# Designing a nanobody against an Acinetobacter glycoside hydrolase family 108 protein

Target sequence: VARANGFKGNMRDLPLDVAKAIYRKNYWTAPRFDQVNAVSSAVAEELLDTGVNCGTGFAKPLLQRALNLLNNNGKAGWPDLSVDGIYGPATLNALKTYLVKRGKEGEKVLVRVLNIMQGQRYIEICERNPSQEQFFYGWI

Starting nanobody (both chains are numbered sequentially): DVQLQASGGGSVQAGGSLRLSCVASQNLSRFITLGWYRQVPGSQRERVALILDDLLFYAGSVEGRFTISRDNAKNSIYLQMNNLKPEDSAVYYCRANRSRPYWGQGTQVTVSS

Backbone model:
């Protein structure tokens, strides 16, 4: 994380303000979860949590996958998104359209879908490496 | 190993205030996010408040009434809860997260009508 921002030292040795700024950049602004937050803070916070636990490269495509699953094969008002983790206008507009159509209950459903996808990741991690099972109960 | 010790819960009448505290066994700078969650029996644990850097996030049901803060010198996370309502009754858990979450043991908050 620090090396992506030009820092060459150990993350443990960073001043608190520098470490916090790196965390905000890497887990919030760089993956554009701040842009998701402008539309739905609940969805953005769920993506942040997944990004912290599983990596932002894992978390970013999940929103696009979820919106594709929820578009009723394109009939709900937005087409399938490219599942590329790049949050451009198509992804953000799809989220807006979804929330206009489904409201607050739809927001809860979307968060639940994202949480299920995160949970599946924990299952995969533990099945691949059983030593990680000591953490599984707390993750789920 | 990271240990989080939550305290400050109790019983209060509606409209009252409580301040929850959570002391970490390690420097808070090691964690990417810090937060408070709550759980009513039979329900999923829900996020109440979260800190990322200088960004503070709150559940809509508590915004304007609750304030999360941190004191790095004391390795402590706080939740100031004002204008409490009966629906705020729950076990409150502090959480510190880096790659995996660490949870406090919980502290009961009970708000009576």

All structures and binding effects here are computed predictions, not measurements.

## Leu52Phe + Leu55Ile

Problem: Is Leu52Phe + Leu55Ile worth making in the binder?

Solution: Probably, yes: a gain in binding is predicted, and this mutant becomes the running best. In CDR2, Phe52 keeps leucine's contacts with the target's Tyr23, Arg24, Trp28 and Leu48 and adds Tyr27, plausibly because a broad ring suits this aromatic patch. Ile55 still meets the target's Arg24 and Trp28. The binder's Arg47 also gains salt bridges, so the credit cannot be assigned.

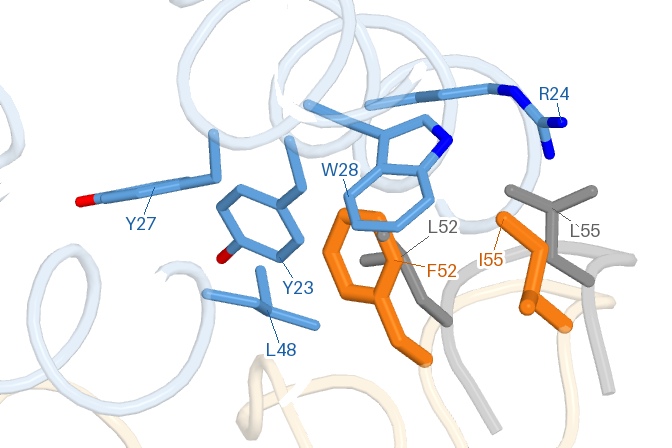
Leu52Phe + Leu55Ile, with old side chains gray, new ones orange, and target residues including Tyr27 and Trp28 blue. Dashes in these pictures mark polar contacts in a single prediction; some don't hold up in repeat predictions, and the text doesn't count them.

## Ile32Pro + Ser99Asn

Problem: How does Ile32Pro + Ser99Asn affect recognition of the target?

Solution: Predicted recognition improves, and both edits are carried forward. In CDR1, Pro32 rests against the target's Tyr23, Tyr27 and Val52, as isoleucine did, and may stiffen the loop. In CDR3, Ser99 only grazed the target, whereas Asn99 forms a backbone-to-backbone hydrogen bond with its Val52.

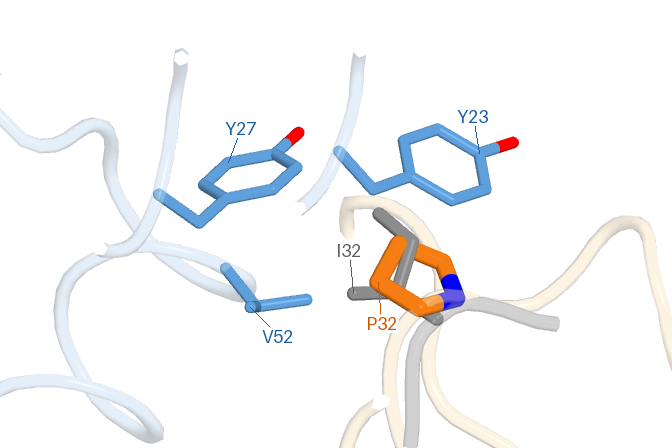
Ile32Pro beside the target's Tyr23, Tyr27 and Val52.

## Leu50Lys + Phe57Ile

Problem: Gain, loss or no change from Leu50Lys + Phe57Ile?

Solution: A large predicted loss. In CDR2, Lys50 adds salt bridges to the target's Glu45 and Asp49, but the binder's Arg47 loses its own to Asp49. Phe57 lay across the target's Trp28, Ser41, Glu45 and Leu48; Ile57 reaches only Glu45. The new charge pairs apparently cannot compensate.

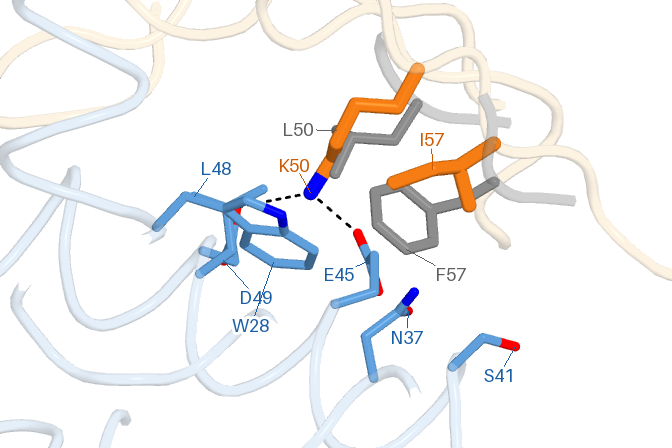
Leu50Lys + Phe57Ile near the target's Trp28, Glu45 and Asp49.

## Pro32Lys + Arg100Tyr

Problem: Following Pro32Lys + Arg100Tyr, how does the binder compare with the running best?

Solution: It is predicted to bind far worse. Both positions keep their target partners: Tyr23, Tyr27 and Val52 for Lys32, and Phe135 and Trp139 for Tyr100 in CDR3. However, the binder's Asn99 loses its backbone bond, and placing lysine's charge against a largely nonpolar patch may be costly.

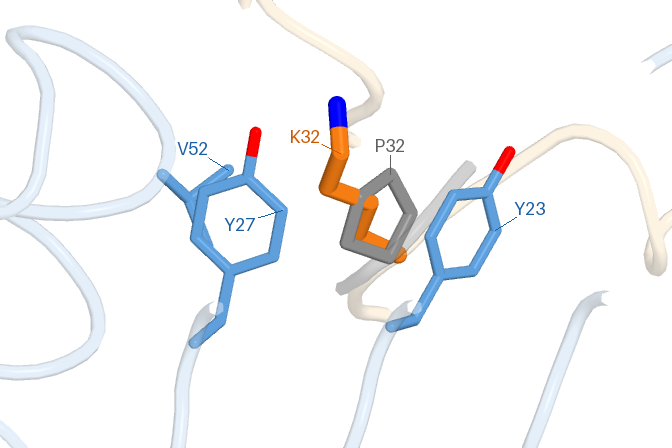
Pro32Lys beside the target's Tyr23, Tyr27 and Val52.

## Ser29Leu + Pro32Ile + Leu56Thr + Asn97Ala

Problem: Is Ser29Leu + Pro32Ile + Leu56Thr + Asn97Ala favourable for binding?

Solution: It is predicted to be neutral, so the running best stays. Leu29 and Ile32 keep the existing CDR1 contacts, and position 56 has no lasting partner before or after. Ala97 gives up a hydrogen bond to the target's Asn53, and the binder's Asn99 loses its backbone bond. Either these bonds matter little or the other edits offset them.

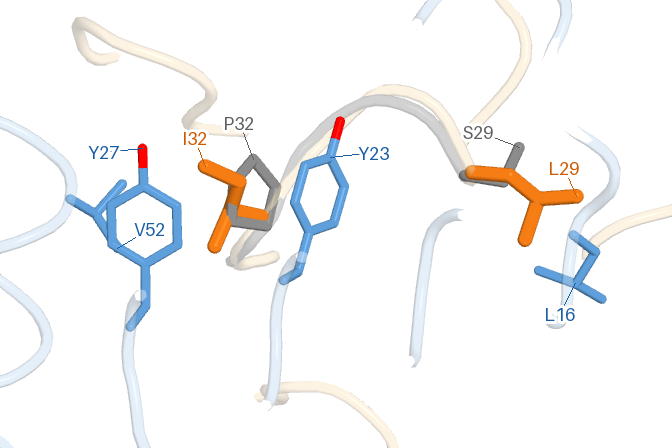
Ser29Leu and Pro32Ile near the target's Leu16, Tyr23 and Tyr27.

## Phe57Tyr + Arg100Tyr

Problem: True or false: Phe57Tyr + Arg100Tyr changes binding very little.

Solution: False; predicted binding deteriorates sharply. The mutant has no reliable modelled placement, so its contacts cannot be read. The added hydroxyl may fit poorly where Phe57 met the target's Trp28 and Leu48, but Arg100Tyr has now appeared in two losing mutants and is also suspect.

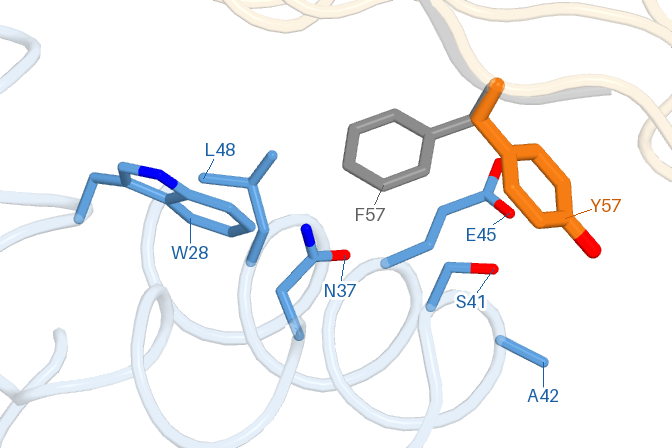
Phe57Tyr laid onto the earlier design's pose, near the target's Trp28, Ser41 and Glu45.

## Arg30Lys + Arg100Pro

Problem: Is Arg30Lys + Arg100Pro worth making?

Solution: Not for binding; essentially no change is expected, and neither edit is kept. In CDR1, Lys30 loses contact with the target's Arg12 but retains the bond to its Tyr23, which uses the binder's backbone. Pro100 keeps the target's Phe135 but loses Trp139, while the binder's Asn99 finds new hydrogen bonds that may compensate. Neither arginine appears essential.

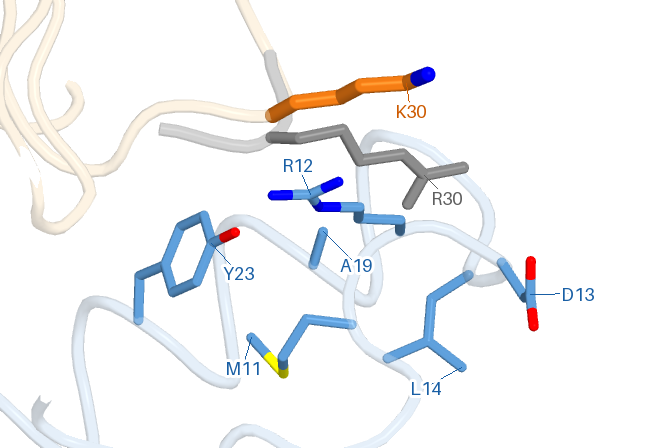
Arg30Lys near the target's Arg12 and Tyr23.

## Arg30Trp + Pro32Val + Asn99Tyr + Arg100Gly

Problem: What does Arg30Trp + Pro32Val + Asn99Tyr + Arg100Gly do to recognition?

Solution: Predicted recognition suffers. Trp30 adds contact with the target's Met11, and Val32 keeps proline's partners. The likelier damage is in CDR3: Tyr99 trades the backbone bond with the target's Val52 for contact with its Val1, and Gly100 has no side chain to reach the target's Phe135 and Trp139.

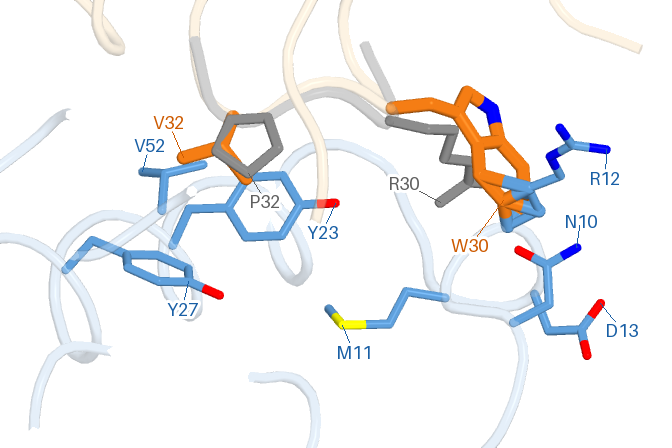
Arg30Trp and Pro32Val near the target's Met11, Arg12 and Tyr23.

## Phe52Val + Arg98His

Problem: Gain, loss or no change from Phe52Val + Arg98His?

Solution: A large predicted loss, with no trustworthy position on the target. Arg98 in CDR3 made only glancing contact, whereas Phe52 sat among the target's Tyr23, Tyr27, Trp28 and Leu48. Valine is probably too short to fill that space, although the edits are not tested separately.

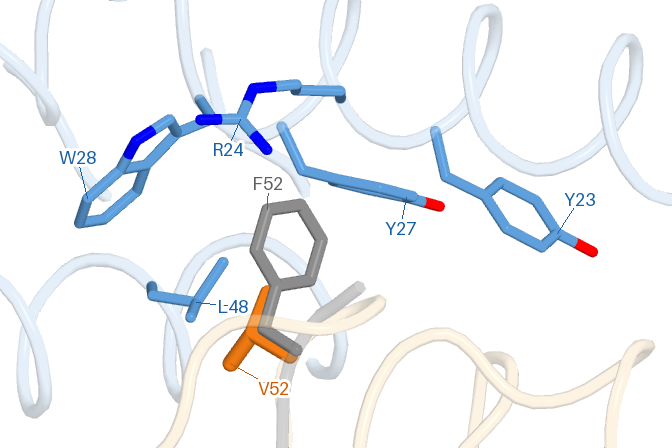
Phe52Val laid onto the earlier design's pose, near the target's Tyr23, Tyr27 and Trp28.

## Ser29Leu + Leu34Phe + Asp53Leu + Asn97Ser

Problem: How does Ser29Leu + Leu34Phe + Asp53Leu + Asn97Ser compare with the running best?

Solution: It is predicted to bind better and becomes the running best. In CDR2, Leu53 gives up aspartate's salt bridge to the target's Arg24 and lies against its Lys20, Tyr23 and Arg24. The long carbon stems of lysine and arginine can suit a nonpolar partner. Leu29 stays on the target's Leu16 and adds a backbone bond to its Tyr23, Ser97 keeps the hydrogen bond to its Asn53, and position 34 still makes no consistent contact. No edit can be singled out.

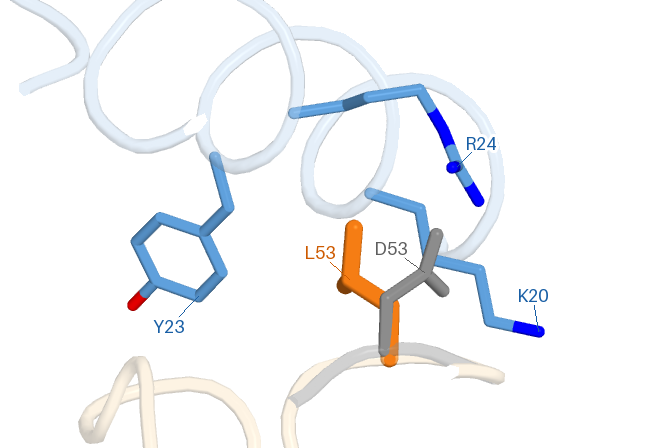
Asp53Leu beside the target's Lys20, Tyr23 and Arg24.

## Leu50Phe + Phe52Ile + Arg98Val + Asn99Leu

Problem: Could Leu50Phe + Phe52Ile + Arg98Val + Asn99Leu be a favourable change?

Solution: No, it is predicted to be strongly unfavourable. The binder shifts, and Ile52 leaves the target's Tyr23, Tyr27 and Trp28 for its Leu48, Asp49 and Val52. Leu99 loses the backbone bond, while positions 50 and 98 remain marginal. Like valine, isoleucine may be a poor substitute for the ring at 52.

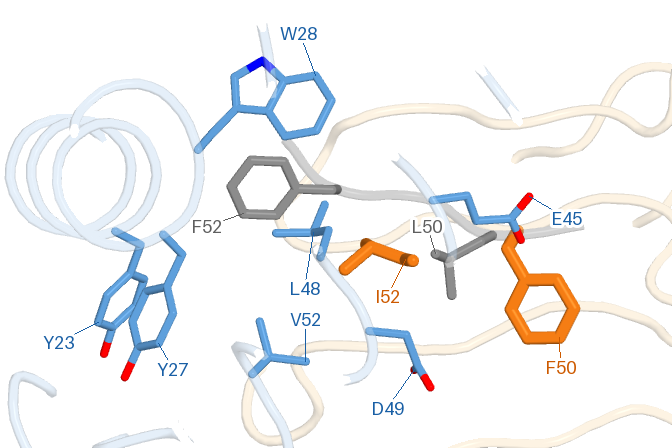
Leu50Phe and Phe52Ile near the target's Trp28, Glu45 and Leu48.

## Leu53Tyr + Pro101Asn

Problem: True or false: Leu53Tyr + Pro101Asn changes binding very little.

Solution: True, as modelled, so the running best stands. Tyr53 keeps the target's Lys20 and Tyr23 and swaps its Arg24 for Leu16. In CDR3, Asn101 stays against the target's Trp139 and hydrogen-bonds to its Asn53 and Gly138. The binder's Leu29 and Ser97 lose hydrogen bonds, so gains and losses may cancel.

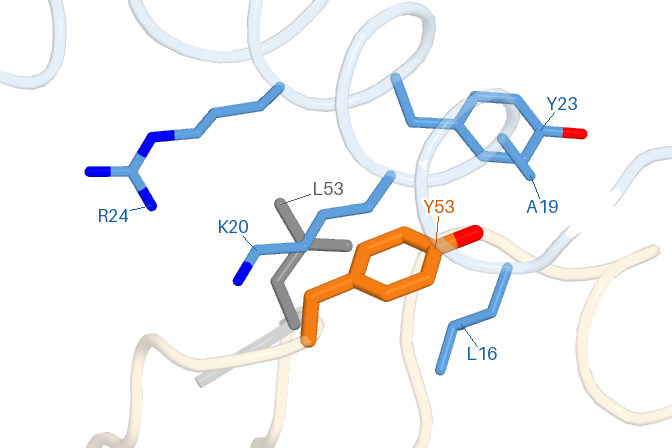
Leu53Tyr near the target's Leu16, Lys20 and Tyr23.

## Phe57Leu + Ser97Tyr

Problem: Would Phe57Leu + Ser97Tyr be worthwhile?

Solution: Probably not; binding is predicted to fall steeply, and no dependable arrangement emerges. Leucine stays nonpolar but lacks the flat ring that spanned the target's Trp28, Ser41, Glu45 and Leu48. Tyrosine may also be too bulky where serine bonded to the target's Asn53.

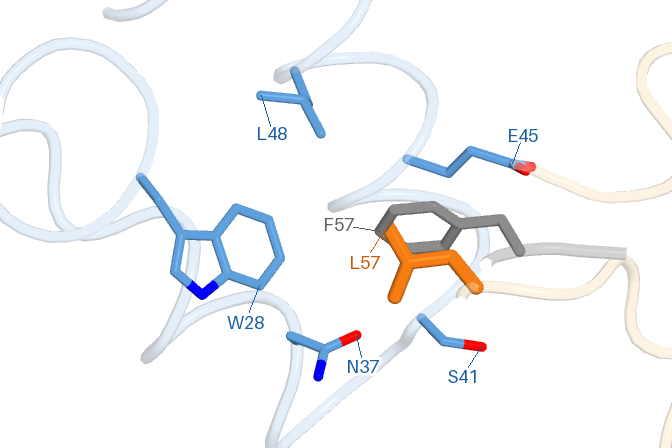
Phe57Leu near the target's Trp28, Glu45 and Leu48.

## Pro32Phe + Phe57Glu

Problem: What effect does Pro32Phe + Phe57Glu have on recognition?

Solution: Predicted recognition suffers greatly, and the binder's placement becomes uncertain. Glu57 would put a negative charge beside the target's Glu45 while removing the ring. Phe32 may crowd the target's Tyr23 and Tyr27, where compact proline fitted.

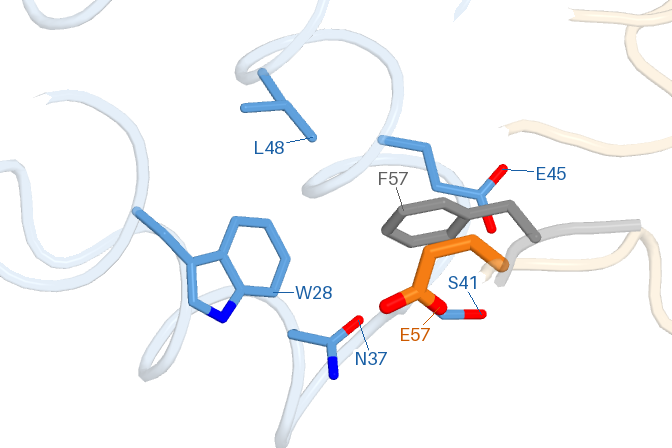
Phe57Glu near the target's Trp28, Glu45 and Leu48.

## Phe31Leu + Pro32Phe + Ile55Asn + Arg100Ile

Problem: Gain, loss or no change from Phe31Leu + Pro32Phe + Ile55Asn + Arg100Ile?

Solution: A large predicted loss. The binder moves, with Phe32 leaving the target's Tyr27 and Val52 for its Leu16, Ala19 and Lys20, again suggesting too much bulk. Asn55 loses the target's Trp28, and Ile100 loses its Phe135 and Trp139. Position 31 had little contact to lose.

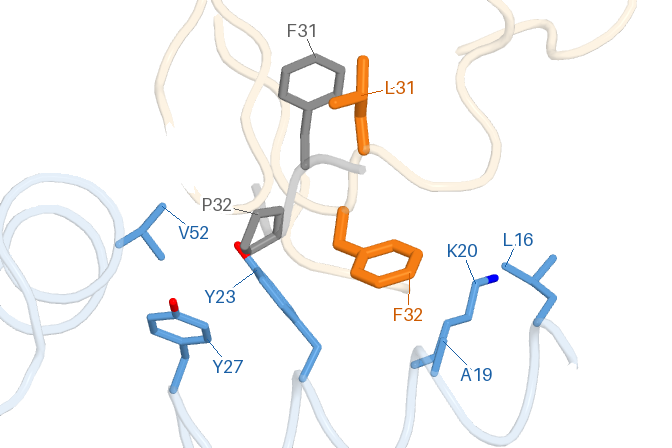
Phe31Leu and Pro32Phe near the target's Leu16, Tyr23 and Tyr27.

## Phe31Tyr + Phe57Pro

Problem: Following Phe31Tyr + Phe57Pro, how does the mutant compare with the running best?

Solution: It is predicted to bind worse. Tyr31 in CDR1 only brushes the target's Tyr23, as phenylalanine did. Pro57 retains none of the ring's contacts, which makes it the likelier cause.

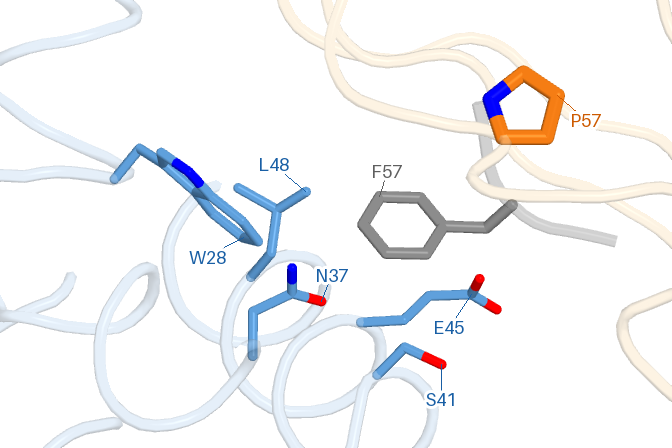
Phe57Pro near the target's Trp28, Glu45 and Leu48.

## Phe57Gly + Arg100Glu

Problem: Is Phe57Gly + Arg100Glu a favourable change?

Solution: No, the prediction is strongly unfavourable. Gly57 leaves the ring's site empty, and Glu100 loses the target's Phe135 and Trp139. Weakening two separate patches together probably explains the size of the drop.

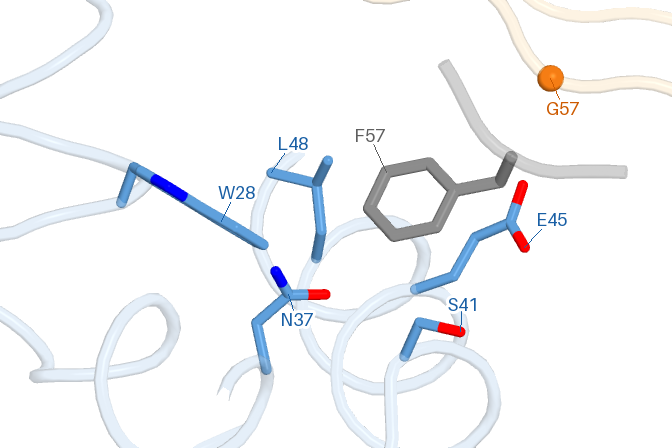
Phe57Gly near the target's Trp28, Glu45 and Leu48.

## Phe57Tyr + Pro101Trp

Problem: True or false: Phe57Tyr + Pro101Trp leaves binding nearly unchanged.

Solution: False; predicted binding falls sharply. Tyr57 gains a hydrogen bond to the target's Asn37 but loses its Trp28 and Leu48. Trp101 adds contact with the target's Tyr122 and bonds to its Asn53, while the binder's Ser97 loses its own bond there. The new contacts seem not to replace the nonpolar packing at 57.

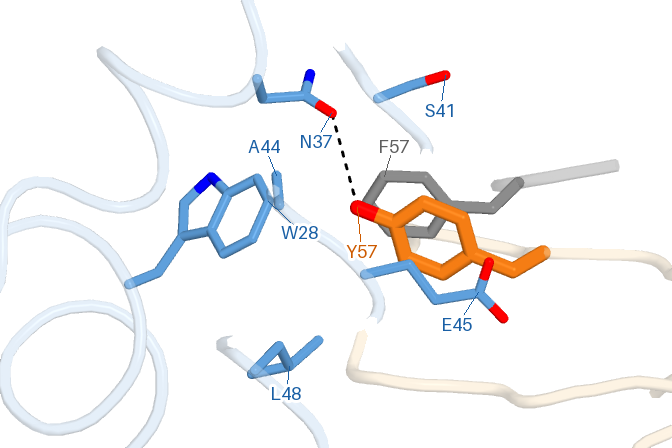
Phe57Tyr near the target's Trp28, Asn37 and Glu45.

## What this target wants from a binder

The best design carries Ser29Leu + Ile32Pro + Leu34Phe + Leu52Phe + Asp53Leu + Leu55Ile + Asn97Ser + Ser99Asn. It is predicted to bind far better than the starting nanobody, with a confidently modelled interface.

Final sequence: DVQLQASGGGSVQAGGSLRLSCVASQNLLRFPTFGWYRQVPGSQRERVALIFLDILFYAGSVEGRFTISRDNAKNSIYLQMNNLKPEDSAVYYCRASRNRPYWGQGTQVTVSS

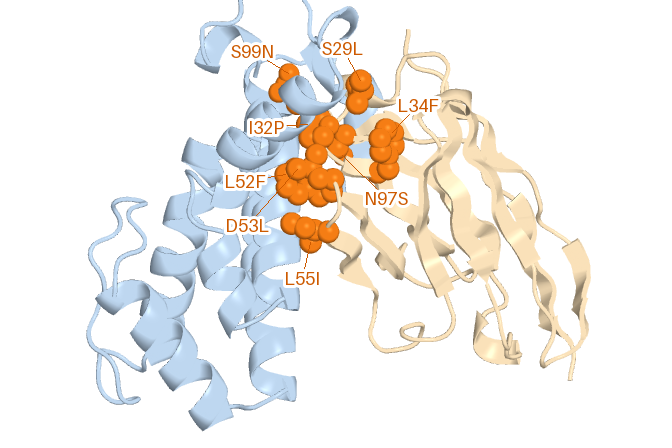
The final complex, with the target pale blue, the binder pale orange, and side chains that differ from the start as orange spheres.

The predictions favor phenylalanine at binder positions 52 and 57, against the helical surface around the target's Tyr23, Tyr27, Trp28 and Leu48. Every mutant replacing either ring fares worse, though each carries other edits too. Around this core, they favor a compact nonpolar residue at 32, such as proline or isoleucine, leucine or tyrosine at 53, and isoleucine at 55 against the target's Trp28.

In the final model, the binder's framework Arg47 pairs with the target's Glu45, Glu46 and Asp49, and its Arg95 also pairs with Asp49; neither is tested by an edit. In CDR3, the predictions favor a small residue at 97 and side chains at 100 and 101 that maintain contact with the target's Phe135 and Trp139.

They argue against lysine or phenylalanine at 32, smaller branched residues at 52, even a tyrosine at 57, and giving up aromatic packing for an extra salt bridge or hydrogen bond.